# Antibody Fv variants against a Hyphomicrobiales pilus assembly protein

The target was a pilus assembly protein from Hyphomicrobiales, possibly just one domain of it, and the binder was an antibody Fv of 228 residues.

Target sequence: MRNATITAFARSTHGTSAVEFALLSPLYFLLMAGMAAYGLYLGTSHSLQQVAADAARAAIAGLSADERHEIALDYVAANAGTYPLIEAEHLTVGARDGEAGRFVVSLDYDARSLPIWNLFDGLPLPQVTIVRRAAIRIGGF

Starting Fv: VH: EVQLVESGGGLVQPGRSLKLSCLASGSTLSKYSMKWIRQAPGKGLEWVASISRDSELIYYADTVKGRFTISRDNARNTLYLQMTSLRSEDTALYYCAAGKRLPGGFALAFWGPGTVVTVSS VL: EIVLTQSPTTMAASPGEKVTLNCLASSSVRTITWYQQKSGASPKLWIYGTSNLASGVPNRFSGSGSGTSYSLAISSMEAEDVATYYCLHEGSSGVLTFGAGTKLELK

The site centred on an acidic helical stretch that included D66, E67, E70 and D74. Loop residues L63, S64 and F141 and the strand residue R96 bordered it. Binder residues carry H: for the heavy chain or L: for the light chain, and target residues have no prefix. Numbering is sequential along each chain and follows no antibody scheme.

All structures and outcomes here came from computational predictions of the complex, not from measurements. Each variant was built on, and compared with, the best design up to that point, called the incumbent.

## 1. L:R30F

L:R30, in CDR-L1, lay against L63 and F141 and was replaced by phenylalanine. Predicted binding was essentially unchanged, and the starting design remained the incumbent. The ring kept the L63 contact but lost F141, while H:R101 picked up E70. An aromatic side chain apparently offered this hydrophobic patch no more than arginine did.

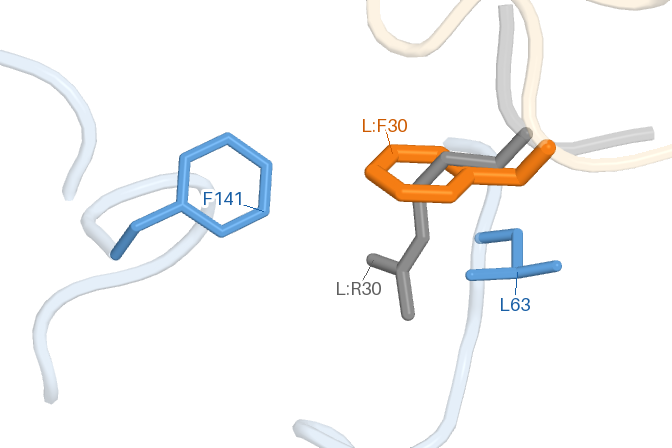
L:R30F beside L63 and F141, with the old side chain in gray, the new one in orange and target residues in blue. Only one of the repeated predictions is pictured each time, with dashes for its possible hydrogen bonds; the text follows the consensus of the predictions, so the two can differ.

## 2. H:L29P, H:F106Y, H:A107L and L:S92D

Of these four positions, only H:F106 in CDR-H3 was firmly engaged, resting on D66, E67 and E70. H:L29 (CDR-H1) and H:A107 (CDR-H3) had no consistent target contact, and L:S92 (CDR-L3) grazed S64, A65, R68 and D97. The variant ranked worse and was dropped. Its complex could not be modelled with confidence. Proline or a larger side chain can distort a loop, but no single replacement could be blamed.

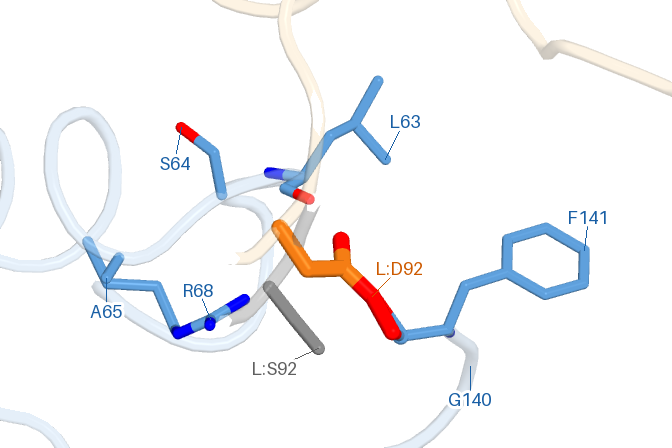
L:S92D with L63, S64, A65, R68, G140 and F141.

## 3. H:F106Y

On its own, this replacement added a hydroxyl to the ring that rested on D66, E67 and E70. The predicted effect was positive, and the variant became the incumbent. Tyrosine kept those contacts, H:R101 gained packing with E70, and L:E90 formed a hydrogen bond to the D66 backbone. A ring with a polar tip probably suited the acidic surface better, although the hydroxyl showed no hydrogen bond at this stage.

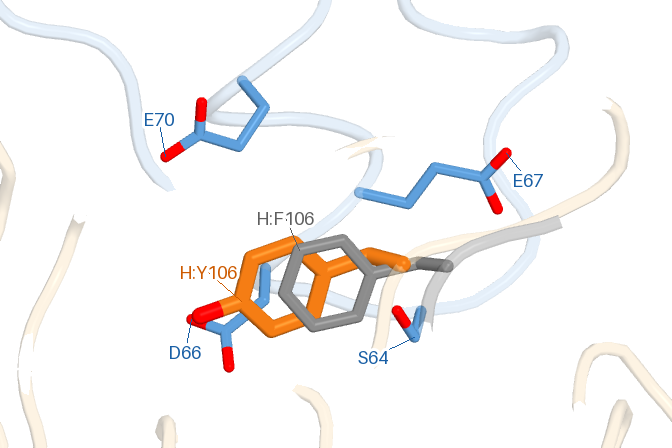
H:F106Y with S64, D66, E67 and E70.

## 4. H:K35Y

H:K35, at the end of CDR-H1, formed a salt bridge with D66 and was exchanged for tyrosine. Predicted binding was sharply reduced, so lysine stayed. No reliable binding geometry emerged. The neutral ring could not supply a salt bridge, and its bulk may also have been hard to accommodate.

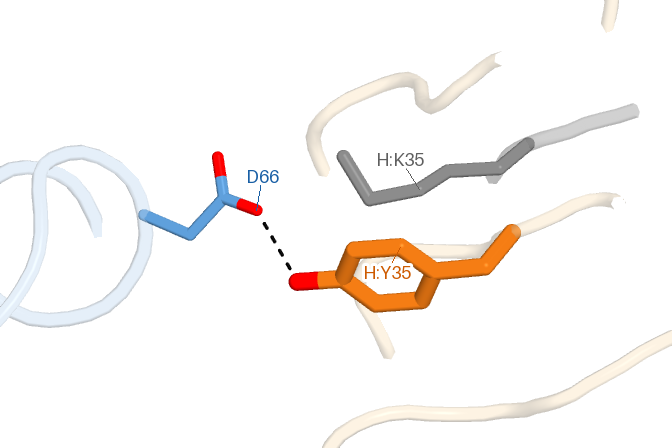
H:K35Y next to D66.

## 5. H:K35S

The same lysine, the partner of D66, was next replaced by a small, polar serine. This variant ranked far worse and was discarded. Again the placement of the Fv was uncertain. Because serine should cause no crowding, the loss of charge and reach was a likelier common cause than bulk.

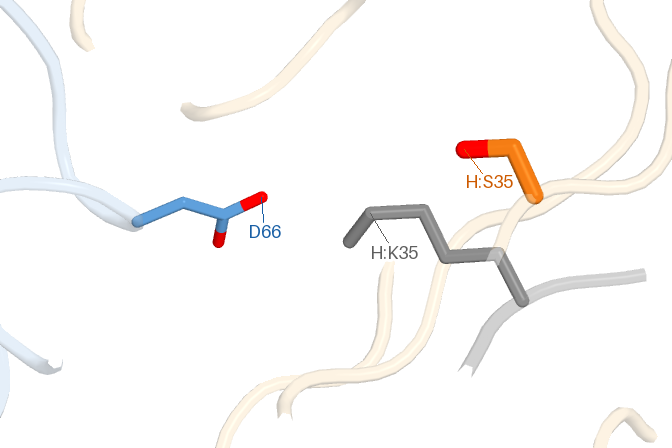
H:K35S next to D66.

## 6. H:L57K

H:L57, in CDR-H2, sat against H69 and R96 before being changed to lysine. The replacement was predicted to diminish binding greatly, and the incumbent stood. The model gave no trustworthy arrangement of the complex. Lysine would have traded a branched hydrophobic contact for a positive charge near R96, which plausibly explained the result.

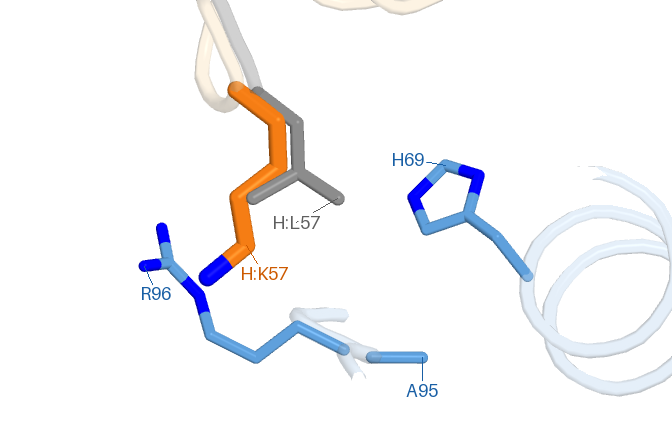
H:L57K laid onto the earlier design's pose, with H69, A95 and R96.

## 7. H:K35E

Glutamate reversed the charge of the lysine that paired with D66. The predicted effect was strongly negative, and H:K35 was retained. The Fv had no well-defined docking position. Two carboxylates would be expected to repel, but the neutral replacements had also fared badly, so the missing salt bridge was the simplest explanation for all three.

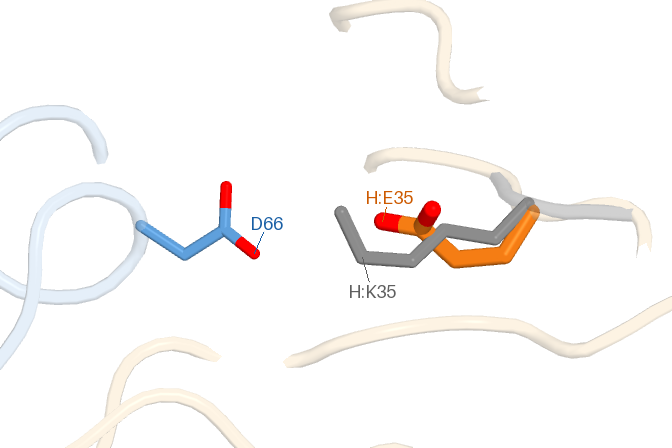
H:K35E laid onto the earlier design's pose, next to D66.

## 8. H:Y32R, H:Y59W, H:G99R and L:V95T

These replacements fell in CDR-H1, CDR-H2, CDR-H3 and CDR-L3, respectively, and none of the old residues touched the target consistently. Predicted binding improved, and all four entered the new incumbent.

The Fv shifted on the target. H:R99 formed a salt bridge with D66 and lay against D66 and E70, while H:W59 covered A65 and D66. H:R32 only brushed E70, and L:T95 made no lasting contact. H:S33 gained a hydrogen bond to D66, along with packing and a backbone hydrogen bond at E70. In exchange, H:R101 left E70 and I71, and H:Y106 left D66. Added positive charge and aromatic surface probably suited the helix, though the contributions could not be separated.

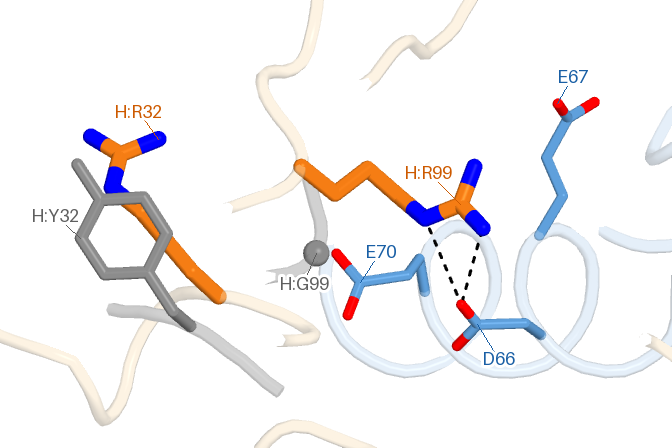
H:G99R and H:Y32R with D66, E67 and E70.

## 9. L:S92D

In the shifted complex, L:S92 had a backbone-to-backbone hydrogen bond with A65 and bonded to R68 through both backbone and side chain. With aspartate there, the variant ranked about the same and was not adopted. The backbone bonds survived and a salt bridge to R68 formed, but the new carboxylate also sat near D97. Attraction and repulsion may have cancelled.

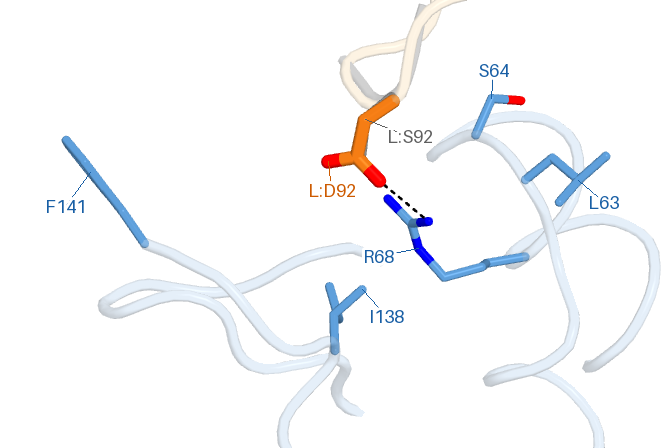
L:S92D with L63, S64, R68, I138 and F141.

## 10. H:R99F

Phenylalanine replaced the CDR-H3 arginine that lay on D66 and E70 and formed a salt bridge with D66. Predicted binding was greatly reduced, and the incumbent kept its arginine. The ring hardly reached D66, and L:S92 lost a hydrogen bond to R68. This acidic pocket seemed to reward positive charge, for which hydrophobic bulk was no substitute.

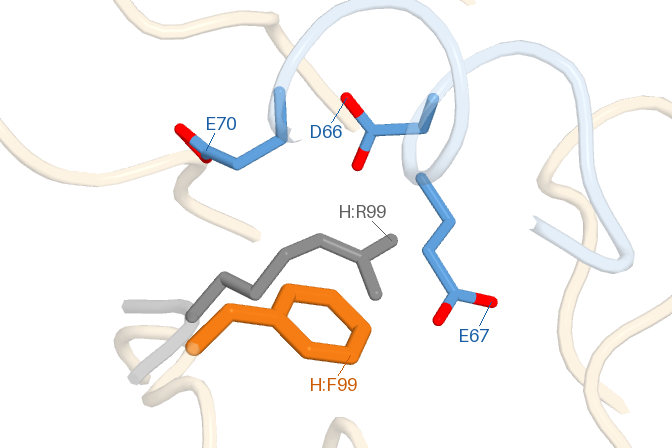
H:R99F with D66, E67 and E70.

## 11. L:G91I

L:G91, in CDR-L3, had only marginal contact with L63 and S64 and was changed to isoleucine. The variant ranked worse and was set aside. Isoleucine was just as marginal, so the contacts did not explain the decline. A bulky, β-branched residue may have strained the loop.

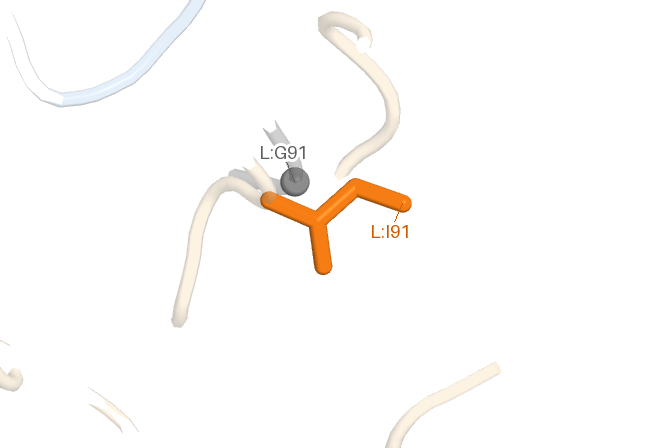
L:G91I, with no target residue close enough to be drawn.

## 12. H:S33I, H:L57N and L:S92V

All three positions were engaged: H:S33 hydrogen-bonded with D66 and E70, H:L57 rested on H69 and R96, and L:S92 bonded with A65 and R68. Together, the replacements were predicted to diminish binding severely, and none was kept. The predicted complex was too uncertain to show new contacts. Two hydroxyls and a hydrophobic side chain had gone at once, and any of these losses could have mattered.

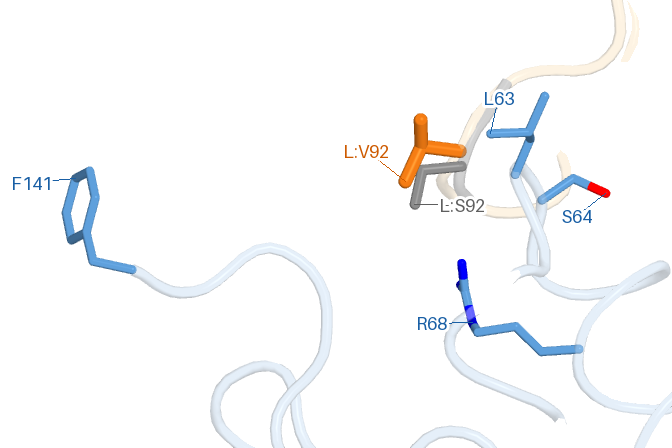
L:S92V with L63, S64, R68 and F141.

## 13. L:R30S

The arginine lying against L63 and F141 was shortened to serine. The predicted effect was about neutral, leaving the incumbent in place. Serine only skimmed L63. Since phenylalanine had also made little difference, this position probably contributed little despite its contacts.

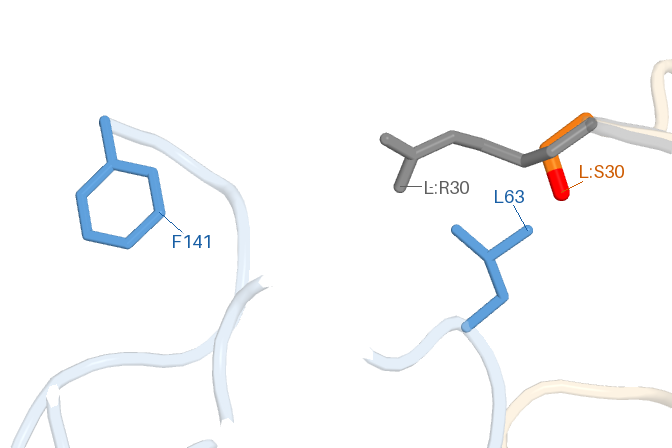
L:R30S with L63 and F141.

## 14. H:R53S, L:G91S and L:S92N

H:R53, in CDR-H2, touched L73 and formed a salt bridge with D74. L:G91 grazed L63 and S64, and L:S92 hydrogen-bonded with A65 and R68. The combination was predicted to boost binding and became the incumbent.

H:S53 gave up the salt bridge and retained only faint contact with L73. L:S91 stayed peripheral, and L:N92 preserved the bonds to A65 and R68. Elsewhere, H:S33 lost its packing on E70, and H:R99 its packing on D66. These contacts did not account for the gain, and no replacement was tested alone, but the H:R53 salt bridge was evidently dispensable in this setting.

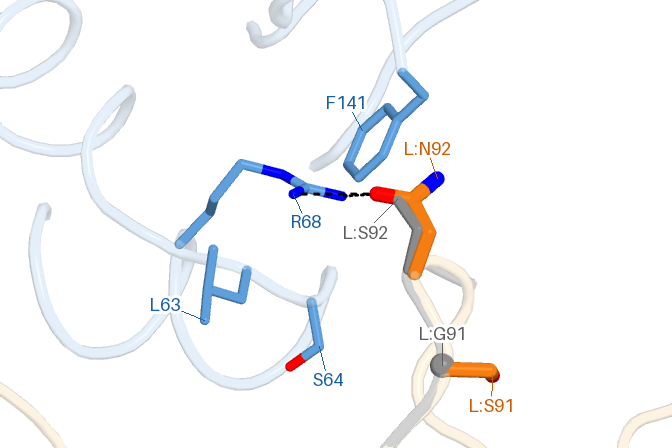
L:S92N and L:G91S with L63, S64, R68 and F141.

## 15. H:K31I

H:K31, in CDR-H1, made glancing contact with E70 and D74 and was replaced by isoleucine. The variant ranked better and took over as the incumbent. Isoleucine itself had no stable target contact, but neighbouring H:R32 now lay against E70 and D74 and formed a salt bridge with D74. H:R99 lost its packing on E70 and the salt bridges it had by then with E67 and E70, while keeping the one with D66. The benefit was probably indirect, with removal of the lysine letting H:R32 settle onto the helix.

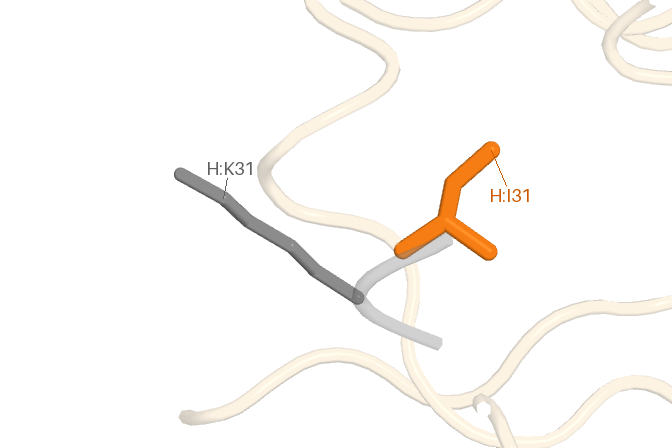
H:K31I with the old binder laid onto the new pose and no target residue close enough to be drawn.

## The best design

Variant 15 was the best overall, ranking far better than the start, with a confidently predicted interface. It carried H:K31I, H:Y32R, H:R53S, H:Y59W, H:G99R, H:F106Y, L:G91S, L:S92N and L:V95T.

Final Fv: VH: EVQLVESGGGLVQPGRSLKLSCLASGSTLSIRSMKWIRQAPGKGLEWVASISSDSELIWYADTVKGRFTISRDNARNTLYLQMTSLRSEDTALYYCAARKRLPGGYALAFWGPGTVVTVSS VL: EIVLTQSPTTMAASPGEKVTLNCLASSSVRTITWYQQKSGASPKLWIYGTSNLASGVPNRFSGSGSGTSYSLAISSMEAEDVATYYCLHESNSGTLTFGAGTKLELK

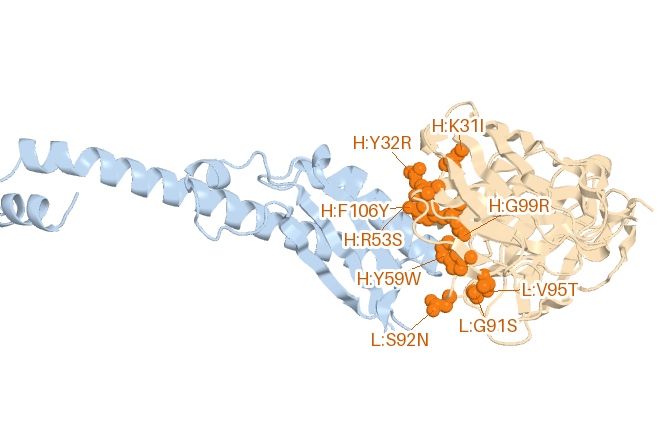
The whole final complex, with the target in pale blue, the binder in pale orange and side chains that differ from the start as orange spheres.

## What this target wants from a binder

Above all, the predictions favored long, positively charged side chains facing the acidic helix. H:K35 and H:R99 both paired with D66, and every replacement of either residue greatly reduced predicted binding. H:R32 added a salt bridge with D74.

Around those charges, they favored tyrosine at H:106, which ended up against E67, E70 and I71 with a hydrogen bond to D74, and leucine at H:57 against H69 and R96. The best design also had tryptophan at H:59 over A65 and D66, and small polar residues for hydrogen bonding: H:S33 with D66 and E70, H:S53 with E70, H:D54 with H69, and L:N92 with A65 and R68. The individual value of these five residues was not isolated.

The predictions argued against removing either charge at D66, placing lysine at H:57 near R96, or putting a bulky branched residue at L:91. L:30 tolerated both aromatic and small side chains. Charge did not help everywhere: aspartate at L:92 brought no gain, and the best design did without the basic residues at H:31 and H:53.